# Mutating a minibinder against a DUF1643 domain-containing protein

Our target was a bacterial DUF1643 domain-containing protein: MYDIYSNARNDLWRFTLGKSGSRKLLTVGLNPSTATKEKSDTTVAKVEGVAKRNGFDGFVMLNLYPLRSTDFNALPFDVDAEALSENLNRIEALVADDPTSVVWAAWGESIHARSYFIAAAQELFSRLHKYGTVWQHFGTLTNSGHPRHPSRLDYSWSFSELDTHRYVQTLGT

Our first lead was this 64-residue minibinder: QEFSFSSVEDNEHLYELYVEWMKEQGKEASKEIFKEYLKFLDEQSDNLSDEDEKKLLEEFLKQR

Computed backbone of the complex, before any changes:
């Protein structure tokens, strides 16, 4: 099913899931849910659909935090620093390997459910700045100014540049 | 026509799950009921896991 897949802790942490291609869409959600190397879920299916319709021949589903859970409100309040660090390092490595990659911010308003989602987004904006990364969102921002999550997207929407400098200011409140 | 969230064609993966979930409940699946269910989901949240979708199907069916 997916030829890109990396994990740790017996698949408790999932870092990457996707399909190889010469022009890949990198998508950053909240945390992994049910999709595995052999099985999709609604979110991954939507991400793959957007990639195909927007001229990408591959994609990688990434997340702000790598701990698998079907309910992000059930995640621990305390961060696992090793998990966070490894996840951020792997995302940075993907961008460093191909700095022309489009990075789609796709975590939704639920970014504020845990402090470590916010910390991860801020750290990624900081780390990826040196590669000239152009962050995108798909469709409009939410009413609170967040990039939308993929699970209920409309394929007719378009990508728009996310103003990360402005967005980080709203996260620091 | 601003949104296509209700389109069965745009939600093929979820439709396959929906058919399976209806069968588990001993109920007959249809594209017409599925379209109503999609509208119900769009009223809930923009971040729904497959488990959220399954639970919301159960809730949707109770309201019918």
């Amino acid at each position: 099913m997916y030829d890109i897949y990396s994990n740790a802790r017996n698949d408790l942490w999932r870092f990457t899931l996707g399909k190889s291609g010469s022009r890949k869409l990198l998508t950053v959600g909240l945390n992994p849910s049910t999709a595995t190397k052999e099985k999709s879920d609604t979110t991954v299916a939507k991400v793959e659909g957007v990639a195909k319709r927007n001229g990408f021949d591959g994609f990688v589903m990434l997340n702000l935090y790598p701990l698998r859970s079907t309910d992000f409100n059930a995640l621990p309040f305390d961060v696992d620093a090793e998990a966070l660090s490894e996840n951020l390092n792997r995302i940075e490595a993907l961008v460093a390997d191909d700095p022309t990659s489009v990075v789609w911010a796709a975590w939704g308003e639920s970014i504020h459910a845990r402090s470590y989602f916010i910390a991860a987004a801020q750290e990624l904006f900081s780390r990826l700045h040196k590669y000239g990364t152009v962050w995108q969102h798909f469709g409009t921002l939410t009413n609170s100014g967040h990039p939308r999550h993929p699970s209920r997207l409309d394929y007719s929407w378009s990508f728009s540049e996310l103003d990360t400098h402005r967005y980080v200011q709203t996260l620091g409140t | 026509q601003e949104f296509s969230f209700s389109s069965v064609e745009d939600n093929e993966h979820l439709y396959e799950l929906y058919v399976e979930w209806m069968k588990e409940q001993g109920k007959e699946a249809s594209k017409e009921i599925f379209k109503e269910y999609l509208k119900f989901l769009d009223e809930q949240s923009d971040n729904l896991s497959d488990e959220d979708e399954k639970k919301l199907l159960e809730e949707f069916l109770k309201q019918r």

The site was largely polar, running from the target's S40, D41, T42 and K46 across to a loop bearing H149, S151 and R152. The binder met it with three helices and the loop between helices 2 and 3. Every structure and binding change here was predicted by a computer, and none was measured. Residues are the binder's unless I assign them to the target.

## D42→W, D46→Y, N47→F and D50→Q

Let's begin with four mutations together. D42 in helix 2 formed a salt bridge with target R152. Loop residues D46 and N47 hydrogen-bonded to target S151 and H149, respectively, and D50 in helix 3 to target T42.

As a result of these mutations, much predicted affinity was lost. No reliable pose emerged, and we couldn't blame any one change.

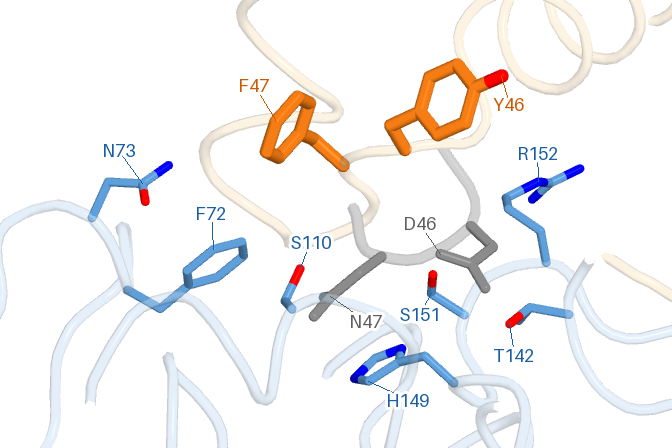
N47→F and D46→Y on the earlier pose near target H149 and S151, with old side chains gray, new ones orange and target residues blue. Dashes in these pictures mark polar contacts in a single prediction; the description keeps to bonds found in a majority of the models.

## D50→N

D50 lay against target D41 and hydrogen-bonded to both the backbone and side chain of target T42.

A note on this swap: computed binding went down sharply, leaving the binder's placement uncertain. Asparagine is about aspartate's size, so the site probably needed the charge, or both oxygens as hydrogen-bond acceptors.

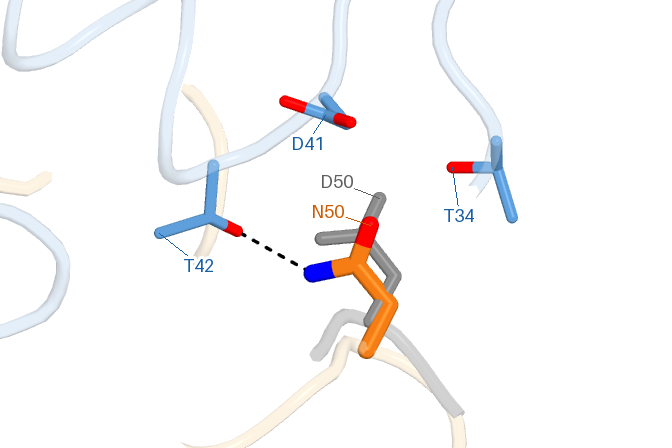
D50→N beside target T34, D41 and T42.

## D10→Y and N47→Y

In helix 1, D10 rested against target Y155 while its backbone bonded to target K46. N47 sat against target H149.

To sum up, modelled binding headed steeply downward, with no dependable pose. Either tyrosine might have been too bulky.

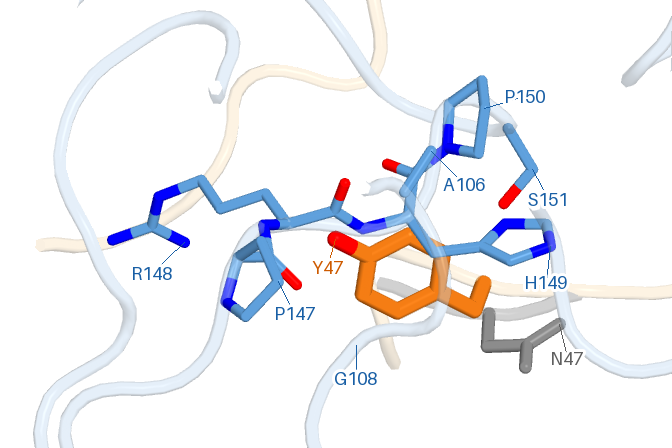
N47→Y on the earlier pose, near target G108, H149 and P150.

## E16→N and N47→H

E16 in helix 1 had no lasting target contact, while N47 hydrogen-bonded to target H149.

On this prediction, the pair made binding about the same, so the starting design stayed. H47 kept that bond and also reached target L30 and F72, but N11 lost its hydrogen bond to target R152. Gain and loss may have cancelled.

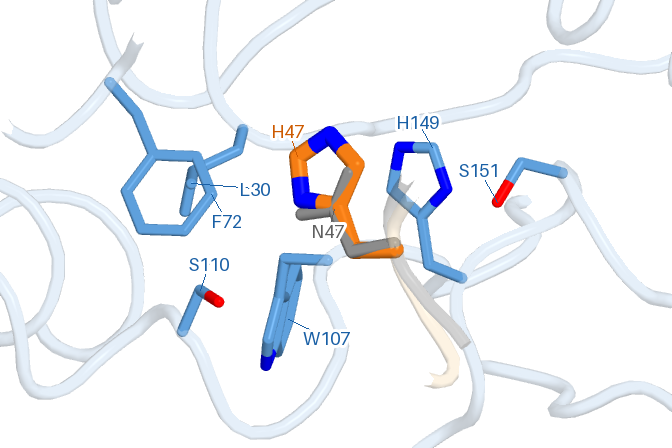
N47→H among target L30, F72 and H149.

## F5→A and D42→T

F5, in the N-terminal loop, only grazed target D154, and D42 paired with target R152.

With these mutations, predicted affinity was lost, and the pose became doubtful. Threonine cannot form that salt bridge, a plausible cause, though it wasn't tested alone.

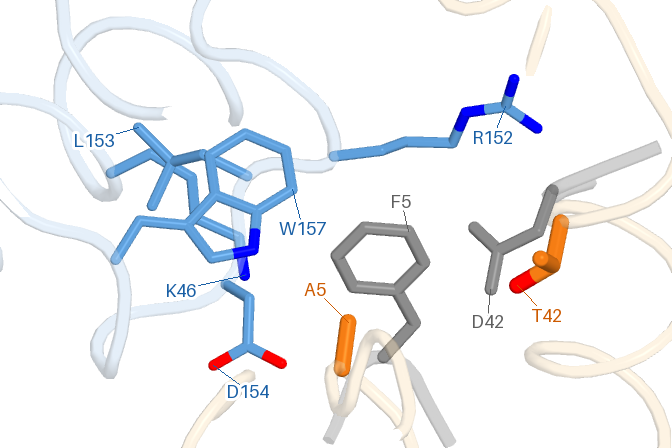
F5→A and D42→T with target K46, R152 and D154.

## L14→D

L14 in helix 1 just brushed target T42 and R152.

Here we noted that computed binding went down, with no convincing pose. Such faint contacts explained little, but leucine may have supported the binder's own helix.

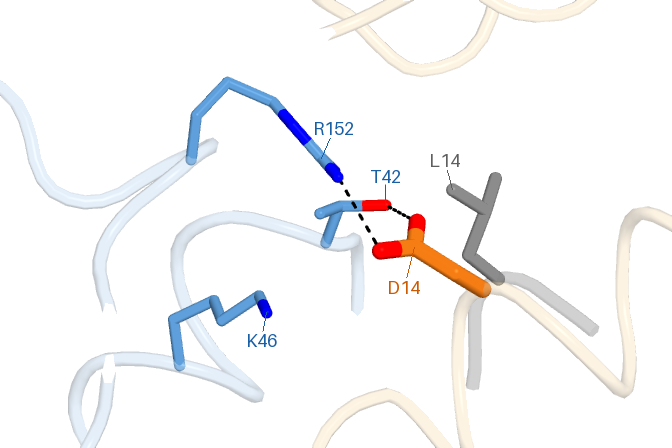
L14→D near target T42, K46 and R152.

## F5→G

This variant removed the F5 ring, which had skimmed target D154.

The direction of predicted binding was upward, and this became the current lead. G5 made only glancing contact with target K46, R152 and D154, too little to explain the gain. Perhaps glycine let the loop settle more comfortably.

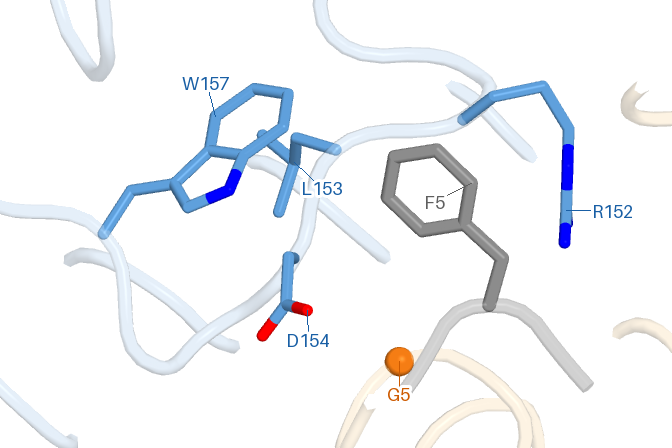
F5→G beside target R152, L153 and D154.

## D42→E

Next, the acid paired with target R152 grew by one carbon.

On this prediction, binding became far weaker, and the binder couldn't be placed reliably. Since the charge was unchanged, the salt bridge probably depended on aspartate's particular reach.

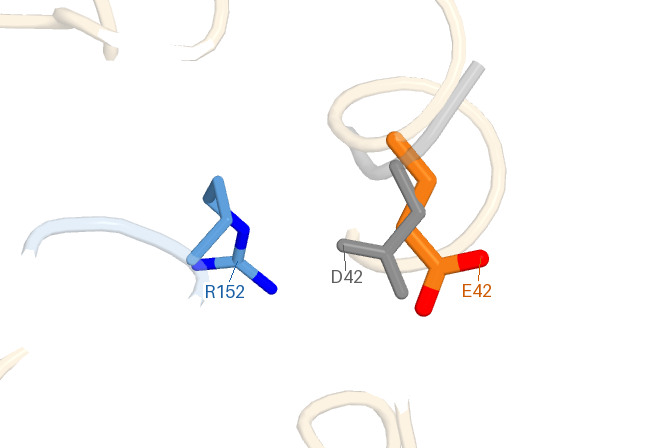
D42→E beside target R152.

## L17→H, L38→K, N47→S and L48→A

L17 in helix 1 brushed target T42, and L38 in helix 2 brushed target R152. N47 leaned on target H149, while L48 lay against target R152 and bonded through its backbone to target S151.

The result was a large loss of predicted affinity, without a trustworthy pose. Removing three leucines may have loosened the fold, although no single mutation was isolated.

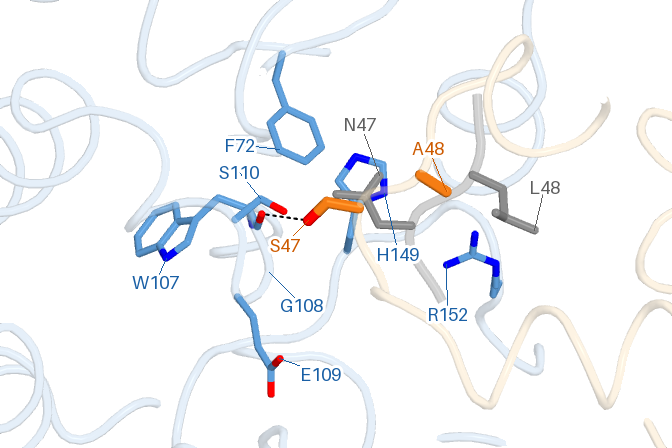
N47→S and L48→A near target F72, H149 and R152.

## D10→E and D46→L

In the current lead, D10 touched target K46 and Y155 and formed a salt bridge with target R53. The D46 backbone bonded to target S151.

For this pair, modelled binding went a long way down, and the pose was unresolved. The longer acid or the greasy loop residue might have disturbed those backbone bonds.

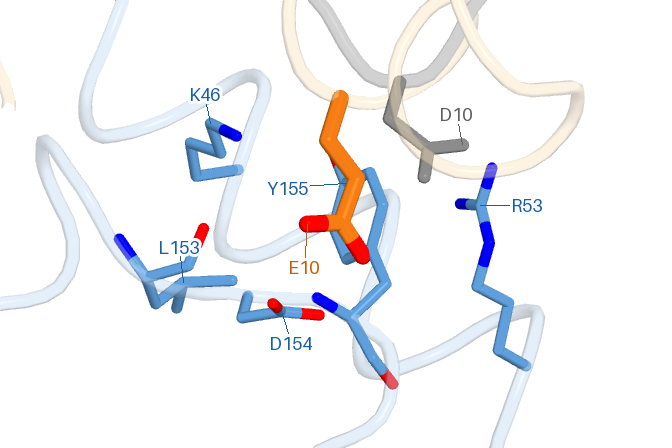
D10→E on the earlier pose, near target K46, R53 and Y155.

## S4→G and E53→G

S4 in the N-terminal loop hydrogen-bonded to target D154. E53 in helix 3 touched and hydrogen-bonded to target T42.

In short, predicted binding moved upward, and both glycines joined G5 in the current lead. G4 made a backbone-to-backbone hydrogen bond with target R152, while G53 held no steady contact. Added flexibility may have allowed that new bond, but we couldn't divide the credit.

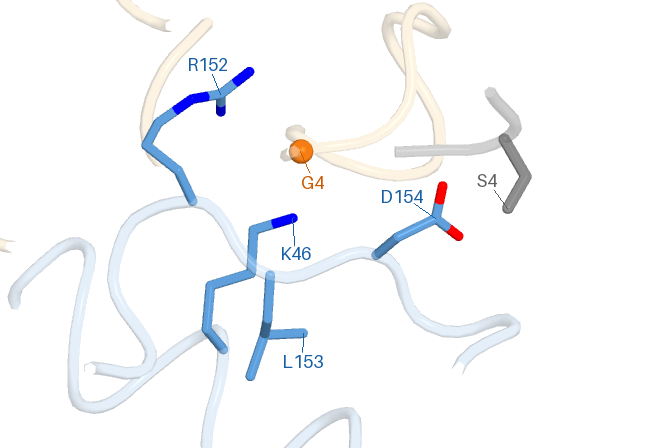
S4→G near target R152 and D154, with the old binder laid onto the new pose.

## N11→D and H13→N

In helix 1, N11 hydrogen-bonded to target K46 and R152, and H13 covered target S40, D41, T42 and A45.

By this prediction, the pair made binding much weaker, with no credible pose. An acid beside two positive residues might sound attractive, but it lacks asparagine's hydrogen-bond donor. Losing that donor or the histidine ring could have been responsible.

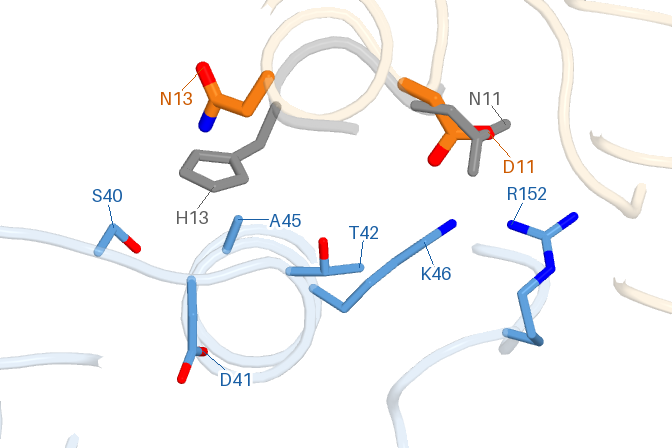
N11→D and H13→N on the earlier pose, near target D41, K46 and R152.

## F3→I

Near the N-terminus, F3 nestled against target R148, R152 and W157.

As a result of F3→I, predicted affinity was essentially neither gained nor lost, and the lead kept F3. I3 made no persistent target contact, suggesting that the ring's contacts contributed little.

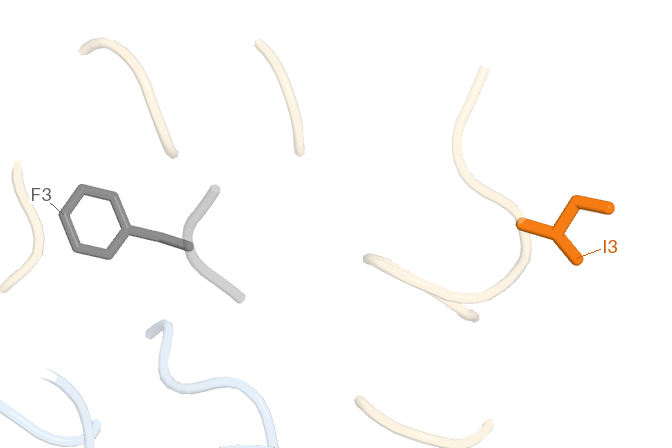
F3→I, with the old binder laid onto the new pose and no target residue close enough to draw.

## L14→G

Here L14, lightly touching target T42 and R152, lost its side chain.

Our note on this one: computed binding went down. G14 still grazed target T42. Both glycine and aspartate form helices less readily than leucine, which fitted a structural role for L14.

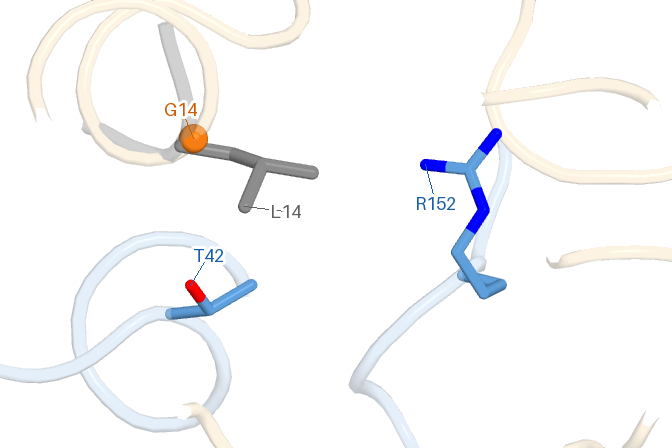
L14→G near target T42 and R152.

## N11→Y

An aromatic ring replaced the small amide that bridged target K46 and R152.

The predicted direction for binding was sharply downward, and no reliable pose remained. Tyrosine was probably too large to reproduce that bridge.

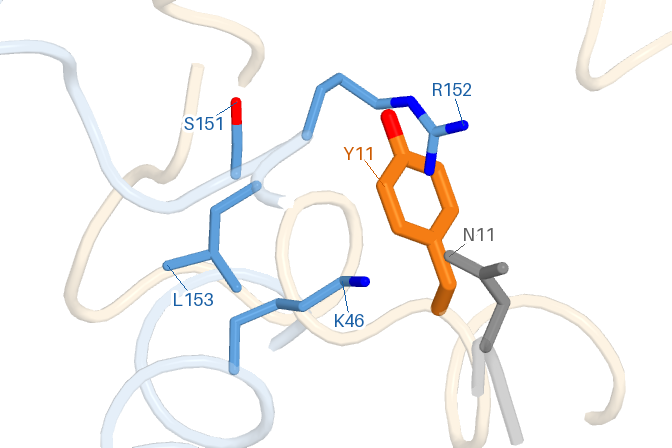
N11→Y on the earlier pose, near target K46 and R152.

## G5→K, D10→V, H13→N and L14→Y

G5 skimmed target R152 through D154, and D10 met target K46 and Y155. H13 covered the patch around target D41, and L14 brushed target T42 and R152.

On this prediction, binding was far weaker, with the placement uncertain. H13→N had now appeared in two large losses, but never alone, so it remained only a suspect.

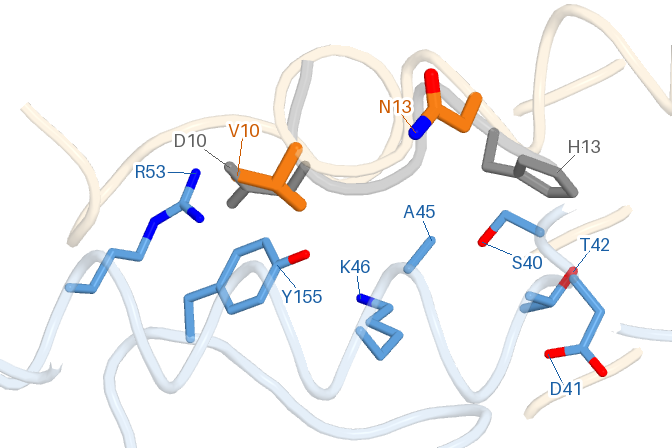
H13→N and D10→V on the earlier pose, near target D41, K46 and Y155.

## L38→Y

L38 in helix 2 made only marginal contact with target R152.

With tyrosine there, predicted affinity was lost. Y38 pressed against target R152 and formed a backbone hydrogen bond with it, but N11 lost its own bond to that arginine. The new contacts may have disrupted a more useful arrangement.

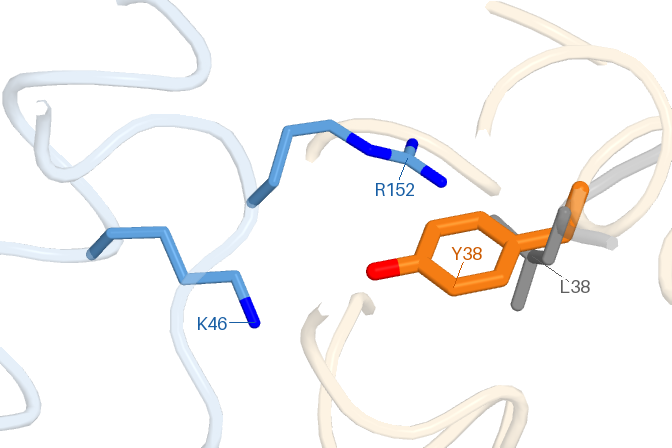
L38→Y beside target K46 and R152.

## H13→Y, N47→Q, D52→Q and G53→I

H13 lay over target S40, D41, T42 and A45. N47 touched target F72 and bonded to target H149. In helix 3, D52 grazed target T70, and G53 had no steady partner.

For these four, predicted binding went up, and the variant became the current lead. Y13 kept histidine's packing and added a hydrogen bond to the target's S40 backbone. Q47, still against target H149, now bonded to target S110 and the backbone of target W107. I53 packed against target T42, while Q52 had no stable contact.

Elsewhere, the G4 backbone gained a bond to target K46, D50 settled against target T42, and L48 lost its packing with target R152. Longer polar side chains and a hydrophobic partner for threonine plausibly helped, though none could be credited alone.

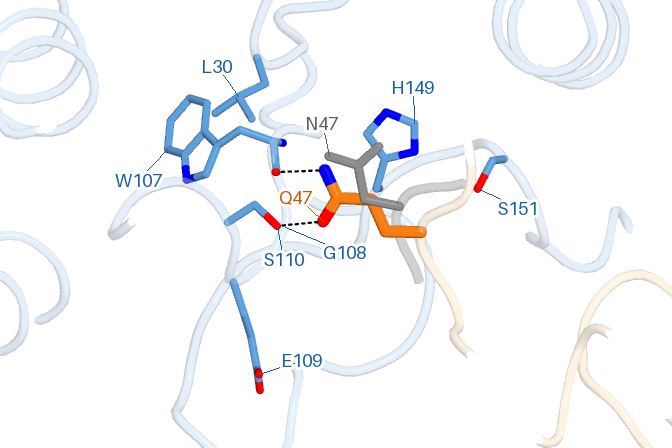
N47→Q among target W107, S110 and H149.

## What the predictions favored

The best design carried S4→G, F5→G, H13→Y, N47→Q, D52→Q and E53→I, the last by way of glycine. It had a confidently modelled interface and was predicted to bind far better than the start.

Here is its sequence: QEFGGSSVEDNEYLYELYVEWMKEQGKEASKEIFKEYLKFLDEQSDQLSDEQIKKLLEEFLKQR

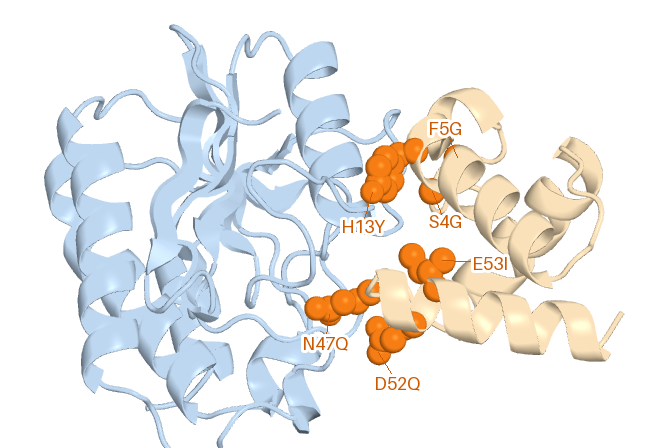
The final complex, with the target pale blue, the binder pale orange and side chains that differ from the start as orange spheres.

So what did this target want? The predictions favored short, precisely placed polar anchors: D50 at target T42, D42 at target R152, and N11 between target K46 and R152. Backbone bonds supported them, from G4 and D10 to target K46, and from D46 and L48 to target S151. D46 also ended up in a salt bridge with target R148.

Around those anchors, they favored glycine at 5 and leucine at 14 and 38. As parts of combined changes, they also favored glycine at 4, a hydrogen-bonding aromatic at 13, a longer amide at 47 and a hydrophobic side chain at 53.

They argued against even conservative swaps at D42 and D50, against tyrosine at 11 or 38, and against poor helix formers at 14. Above all, they favored preserving the polar network around the target's T42, K46 and R152 over simply adding contacts.